# Changing a nanobody at the surface of an S-protein homolog

The starting design is a 113-residue nanobody that sits against the strands of an S-protein homolog from fabids, possibly one domain of that protein. All structures here are modeled, so every effect on binding is a prediction, not a measurement.

Target sequence: MTVNITNEISGVNNQLTVHCKSGDDDLGVHKLPHLVSYTFTFRPNFWGSTLFYCKFQWSSWLHYFDIYKDSRDNLRCNQTLCLWIISEKGICMFNYDTKNYDYCYAWPLAK

Starting design: DVQLVESGGGLVQPGGSLRLSCAASESIFRYNPMAWYRQGPGEQRELVAVILDGARPYYADSVKGRFTISRDNAKNMVYLLMSNLRPEDTAVYYCNRLRGGPWGQGTQVTVSS

Co-folded model of the target and the binder:
């Protein structure tokens, strides 16, 4: 299974800092210029409980998101490739049925 | 900025083969999933194939088993090898990032007896 995360944040101060982890793995900090992506590959565990979660930072913003969950994503990613874009409004995953990035989740405006 | 130049199209008989080429700017090409799209007469542009380094390529059902996408990062090139071509594959073919962006002029593929 491969996860790809592309920085679609526009405007001034648009570098995206990504830090992803799972239960036992820390994938480190990655700083992505506009339109650059970060990719990582893993094998989903036998029990279907694989979870990766990420911290996303740009400018003065900070957001967390579960970038991969077996229950949500195993079939959505066509069992191979989970493609995400990050924008100021939220995060969207590519939908192989519609051929668009329309699995979208908005960033909280207030907590 | 991204510049995209598609080439390798032409007129071919059904069952024939063509290899399309796409030259893209170095920076955006290396860091993004790349795709081939096609647009037939009076139709919307549709996704044909996607390539990302280290992952298995994606293919639309209509071309699976007949088309092969590949890339050469040293040359900043993306390729589409089309085999066993059918009249319904007739279209202008475009390459771009999967997210899209500025489009090139495309390359015409015509499959006709």

Numbering runs sequentially along each chain, without an antibody scheme. In the binder's CDR1, Y31 packs on target V36 and makes a backbone hydrogen bond to target S37, while N32 bonds to the backbone of target L35. In CDR2, L52 and A55 cover target T2, N4 and L81, and Y58 rests on target Y96 and K99. Framework L47 meets target F94 and K99. In CDR3, R97 and R99 form salt bridges with target E8, L98 lies on target L83, F94 and Y101, and R99 also packs on target I85 and Y101.

Each design alters the best design so far and is compared with it. Changes always refer to binder residues.

## Design 1: R99→V

Problem: Suppose R99→V were present. Would the nanobody be predicted to become a poorer binder?

Solution: Yes, a far poorer one. Arginine at this CDR3 position pairs with target E8 and reaches across target I85 and Y101. Valine has neither the charge nor the length, which may explain the loss, although the variant has no reliable pose to inspect.

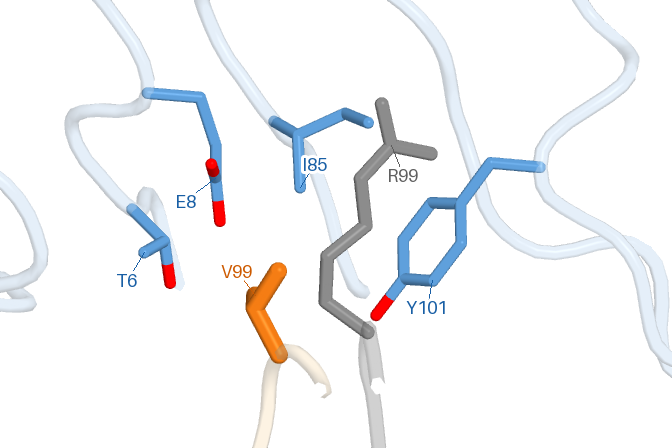
R99→V near target E8, I85 and Y101, with the old side chain gray, the new one orange and target residues blue. Dashes in these pictures mark polar contacts in a single prediction; the text follows the consensus of the predictions, so the two can differ.

## Design 2: Y31→F and R99→H

Problem: Identify the predicted impact of Y31→F with R99→H on binding strength.

Solution: Predicted strength falls sharply, and the binder's placement becomes uncertain. Phenylalanine removes the hydroxyl from a CDR1 residue lying on target V36. Histidine, shorter than arginine and mostly neutral, is an unlikely partner for target E8. Neither change can be blamed separately.

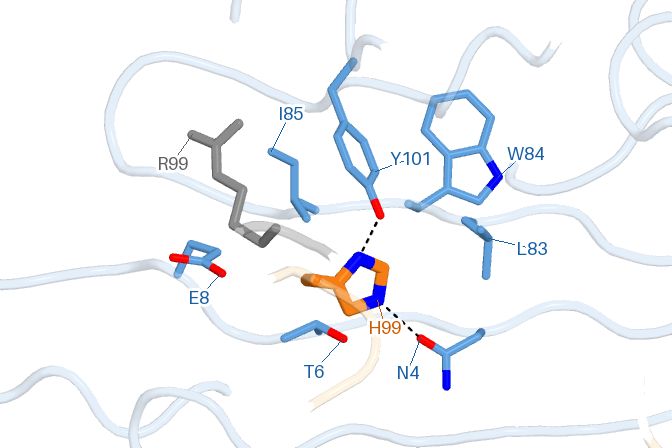
R99→H near target E8, I85 and Y101.

## Design 3: L52→V

Problem: Is L52→V a good idea or a bad idea for binding?

Solution: A good idea: predicted affinity rises greatly. In CDR2, leucine packs on target N4 and L81, whereas valine keeps only L81. Binder N32 also loses its hydrogen bond to target L35. These losses do not explain the gain, though a smaller side chain may let the loop settle more comfortably. V52 is carried forward.

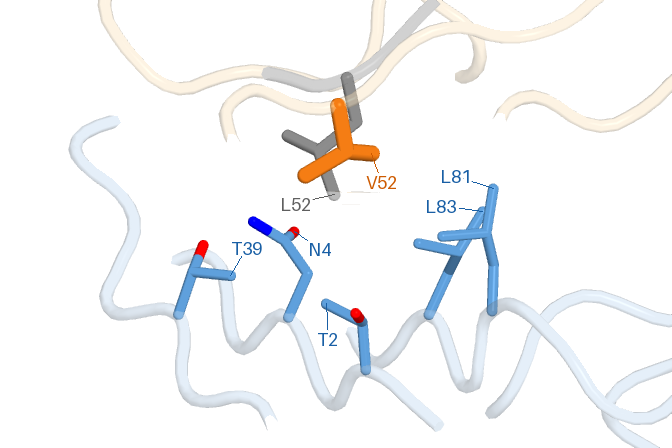
L52→V near target N4, L81 and L83.

## Design 4: R30→K and L98→W

Problem: I'm deciding whether to order the variant with R30→K and L98→W. Should it bind better or worse than the best design so far?

Solution: Much worse, by prediction. R30 in CDR1 bonds to the backbone of target H34, and L98 in CDR3 packs on target F94. Lysine offers fewer ways to hydrogen bond, and tryptophan may be too bulky. With both changed and no dependable pose, the cause stays open.

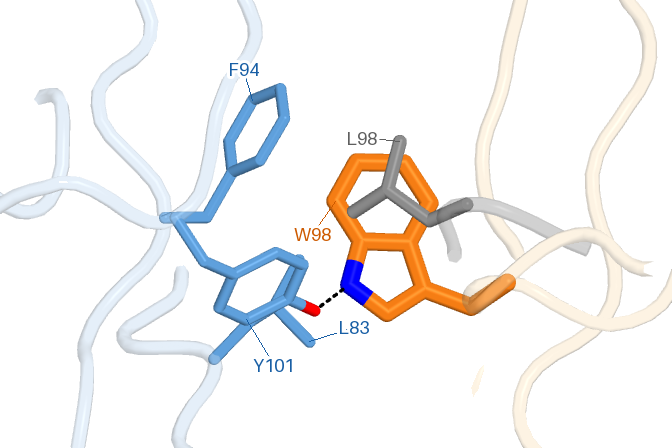
L98→W near target L83, F94 and Y101.

## Design 5: L98→I and R99→I

Problem: Suppose L98→I and R99→I were present. Would predicted binding be poorer?

Solution: Yes, far poorer, and no convincing pose emerges. Isoleucine at 98 reshapes the side chain that meets target F94, while at 99 it cannot form the salt bridge with target E8. The missing charge is a plausible cause, but this pair does not isolate it.

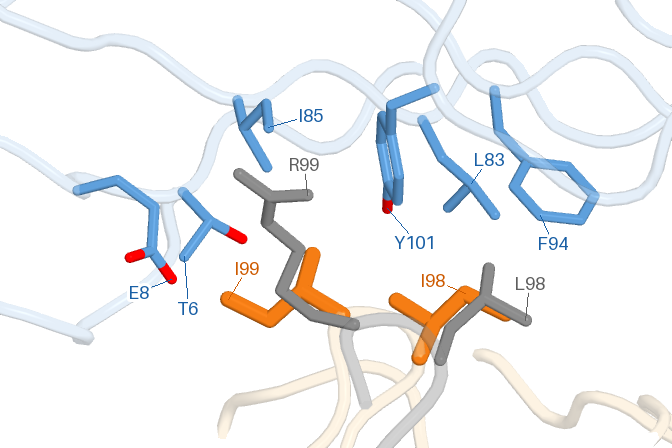
L98→I and R99→I near target E8, I85, F94 and Y101.

## Design 6: Y31→N

Problem: Identify the impact of Y31→N on modeled binding strength.

Solution: Modeled strength decreases. In the best design so far, this CDR1 tyrosine has no lasting contact with the target, while asparagine gains a backbone hydrogen bond to target S37. The contacts therefore do not account for the drop. Perhaps the ring helps shape the loop.

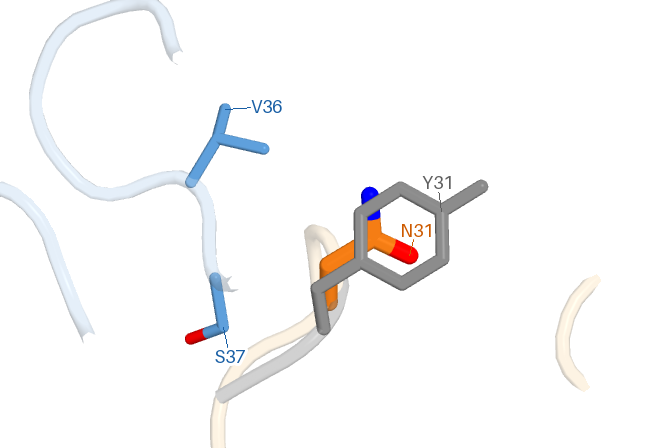
Y31→N near target V36 and S37.

## Design 7: R99→V

Problem: With V52 in place, is R99→V a good idea or a bad idea?

Solution: A bad idea; predicted binding drops. Valine still packs on target I85 and Y101 but loses both the packing and the salt bridge with target E8. Elsewhere, binder I28 gains contact with target L35 and V36, and binder N32 regains its bond to target L35. These gains do not compensate, suggesting that the charge pair matters.

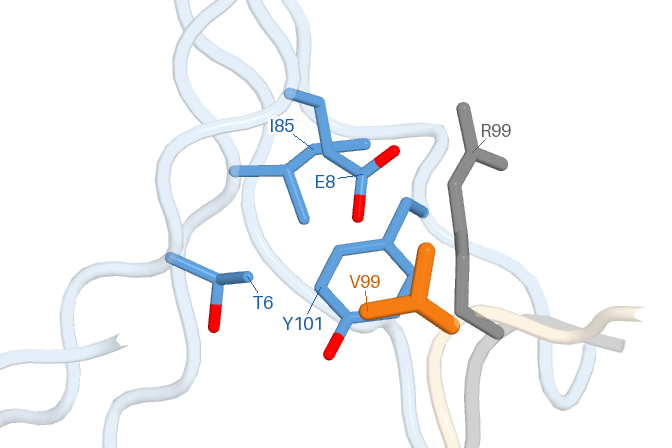
R99→V near target T6, E8, I85 and Y101.

## Design 8: Y58→A and R99→F

Problem: I'm considering the variant with Y58→A and R99→F. Is it expected to bind better or worse?

Solution: Far worse is the expectation, and its position on the target is unresolved. Alanine removes the CDR2 ring that packs on target N78 and Y96. Phenylalanine could offer packing at 99, but no charge for target E8. Either loss, or both, could be responsible.

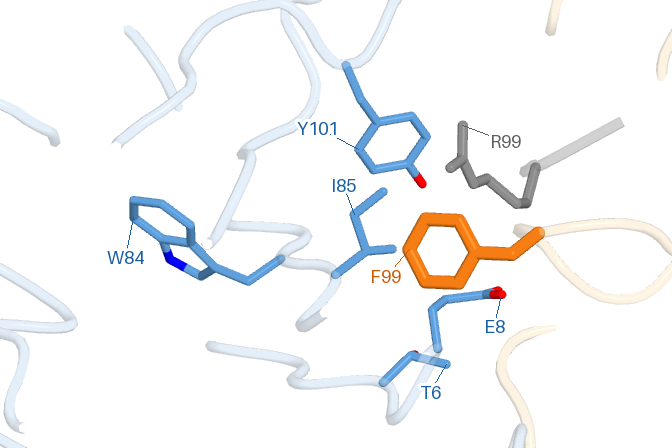
R99→F near target E8, I85 and Y101.

## Design 9: R56→F

Problem: Suppose R56→F were present. Would the model give a poorer binder?

Solution: No, one predicted to be about as good. This CDR2 arginine only grazes target Q79, T80 and L81, and phenylalanine likewise brushes T80 and L81. With so little contact, charge and ring seem to matter little. R56 stays.

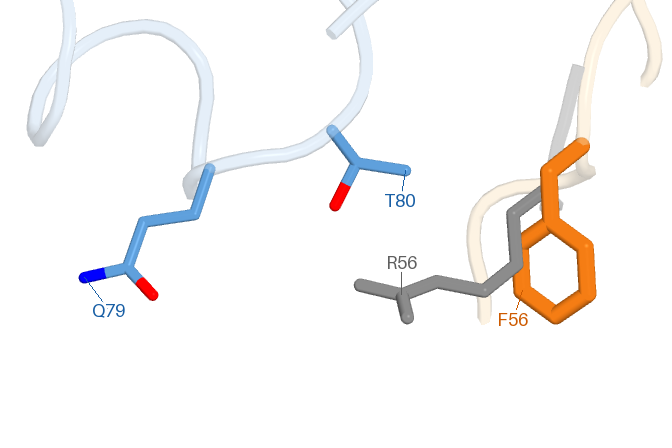
R56→F near target Q79 and T80.

## Design 10: R97→K

Problem: Identify the computed impact of R97→K on binding strength.

Solution: Computed strength is essentially unaffected. In the best design so far, R97 in CDR3 only skims target L35, without the starting design's salt bridge. Lysine keeps the charge and makes no persistent contact, so little appears to be lost. R97 stays.

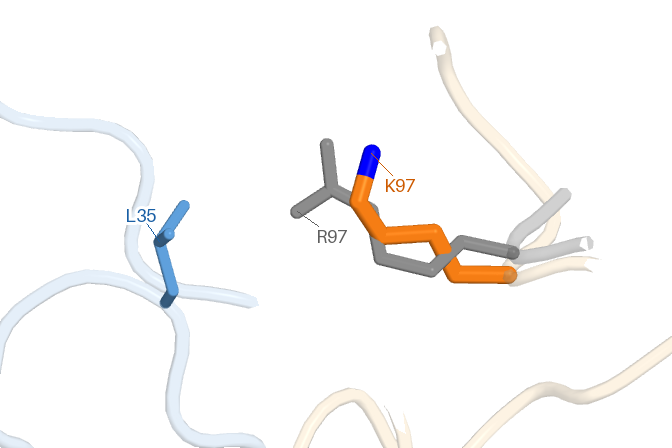
R97→K near target L35.

## Design 11: F29→S and N32→G

Problem: F29→S with N32→G: good idea or bad idea for binding?

Solution: A good idea; predicted affinity rises. In CDR1, neither residue at 29 holds on to the target. N32 only brushes target S37, but G32 makes a backbone hydrogen bond to it, and binder R30 gains a backbone-to-backbone bond there too. Binder R99 loses its packing on target I85. Glycine's flexibility may let the loop approach the strand, though credit belongs to the pair. Both changes are carried forward.

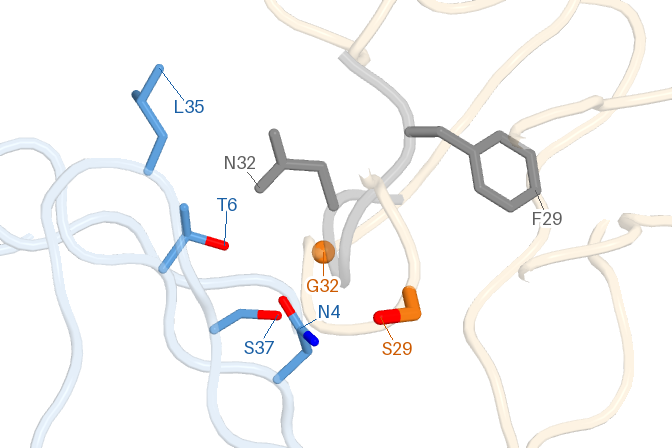
F29→S and N32→G near target T6, L35 and S37.

## Design 12: Y58→S

Problem: I'm weighing an order for Y58→S. Should it bind better or worse than the best design so far?

Solution: Worse; predicted binding drops steeply. The CDR2 tyrosine packs on target N78 and Y96, whereas serine makes only glancing contact with target N78, T80 and L81. Serine retains a hydroxyl, so the large ring is probably what this site needs.

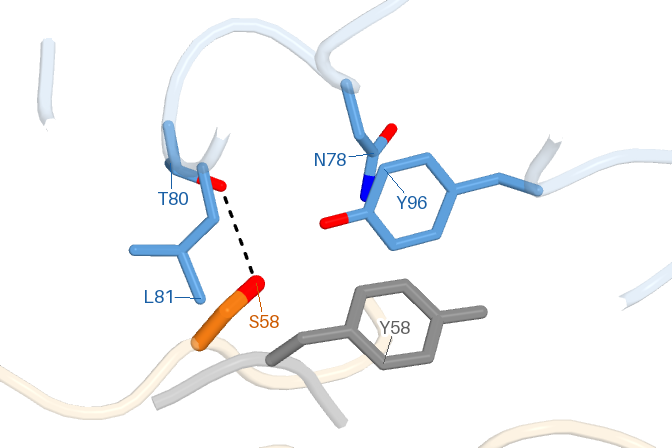
Y58→S near target N78, L81 and Y96.

## Design 13: A55→Y and R56→F

Problem: Suppose A55→Y and R56→F were present. Would predicted binding be poorer?

Solution: Yes, it is predicted to weaken. In CDR2, alanine packs on target T2, but tyrosine only grazes target T2 and L81. Phenylalanine at 56 loses arginine's faint contact with target L81. R56→F alone is neutral in design 9, which casts suspicion on bulk at 55, although that comparison has a different CDR1.

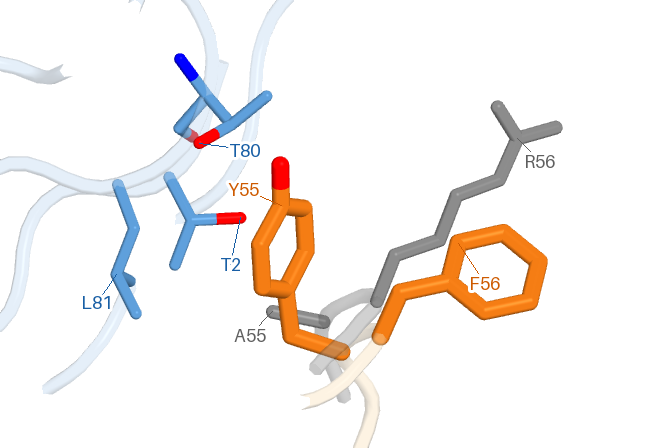
A55→Y and R56→F near target T2, T80 and L81.

## Design 14: P33→W

Problem: Identify the expected impact of P33→W on binding strength.

Solution: Expected strength decreases greatly, with no trustworthy pose. This CDR1 proline packs on target L83 and restrains the backbone. Tryptophan may crowd that spot, loosen the loop, or both.

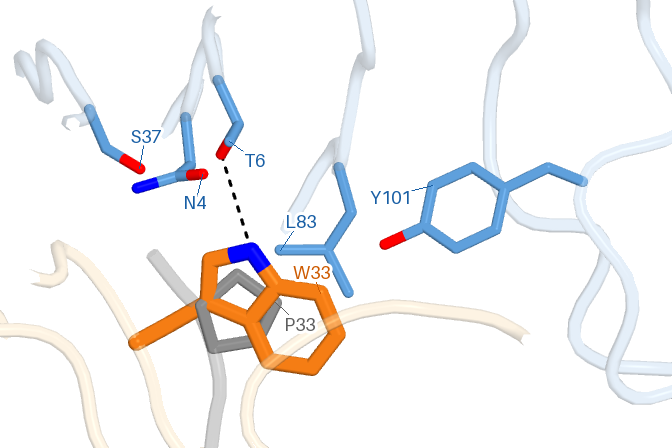
P33→W near target T6, S37, L83 and Y101.

## Design 15: G32→Y

Problem: Is G32→Y a good idea or a bad idea for binding?

Solution: A bad idea; modeled binding drops. Tyrosine trades glycine's backbone bond to target S37 for packing on target T6 and L35 and a hydrogen bond to target E8. Binder Y31 and R99 gain packing on target S37 and I85, respectively. However, binder R30 loses its hold on target V36 and S37, and binder P33 leaves target L83. The ring seems to displace CDR1 from a better arrangement.

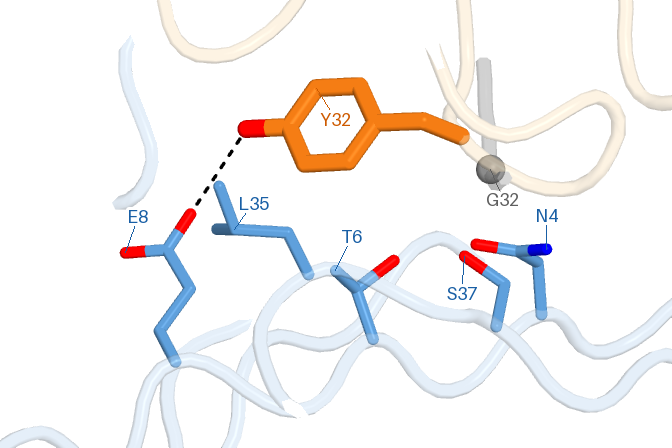
G32→Y near target T6, E8, L35 and S37.

## Design 16: D53→N

Problem: I'm deciding whether to order D53→N. Is it predicted to bind better or worse?

Solution: Better; predicted binding improves. Both residues make only slight contact with target T39 from CDR2, so the contacts leave the gain unexplained. Shedding a negative charge at almost the same size may ease the approach to the target. N53 is kept.

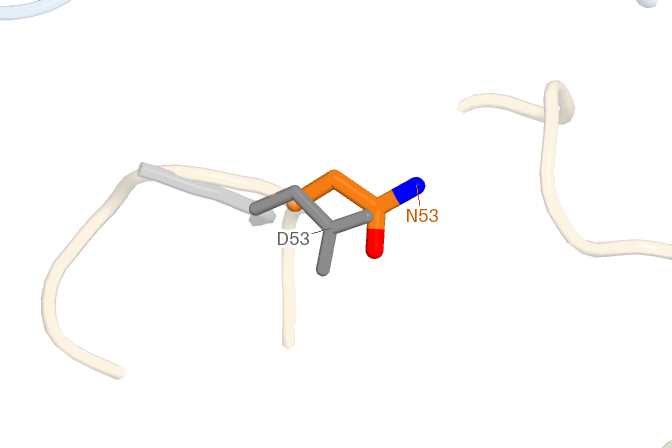
D53→N, with no target residue near enough to be drawn.

## The best design overall

Final sequence: DVQLVESGGGLVQPGGSLRLSCAASESISRYGPMAWYRQGPGEQRELVAVIVNGARPYYADSVKGRFTISRDNAKNMVYLLMSNLRPEDTAVYYCNRLRGGPWGQGTQVTVSS

This design carries F29→S, N32→G, L52→V and D53→N. It is predicted to bind far better than the starting design, and its interface is modeled with confidence.

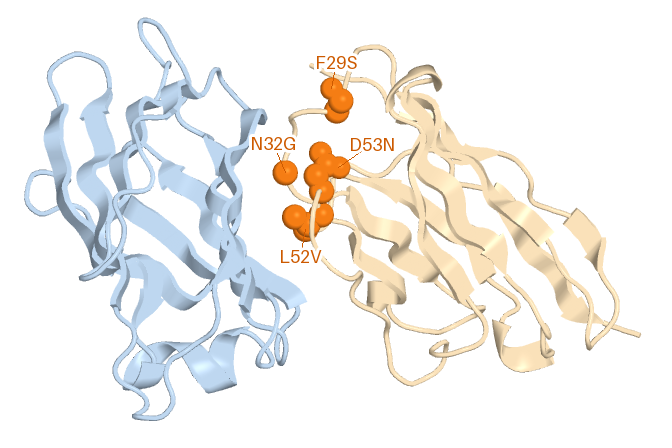
The final complex, with the target pale blue, the binder pale orange and side chains that differ from the start as orange spheres.

## What this target wants from a binder

The predictions favor a long, positive side chain at binder position 99, pairing with target E8 and packing on target Y101. In the final model, binder R97 also pairs with E8, though lysine is tolerated in a design lacking that bridge. Binder L98 and L47 supply hydrophobic packing around target F94, and the ring of binder Y58 covers target Y96.

In CDR1, the models favor a close approach to target L35, V36 and S37, with binder R30 and Y31 providing packing and backbone hydrogen bonds. Glycine at 32, introduced with serine at 29, suits this arrangement, as does P33 against target L83. In CDR2, they favor compact V52 and A55, which finally rest on target N4 and T2, and neutral N53. Binder position 56 appears more permissive.

The predictions argue against removing the charge at binder position 99, replacing the tyrosines at 31 or 58 with small polar residues, and placing large rings at 32, 33 or possibly 55.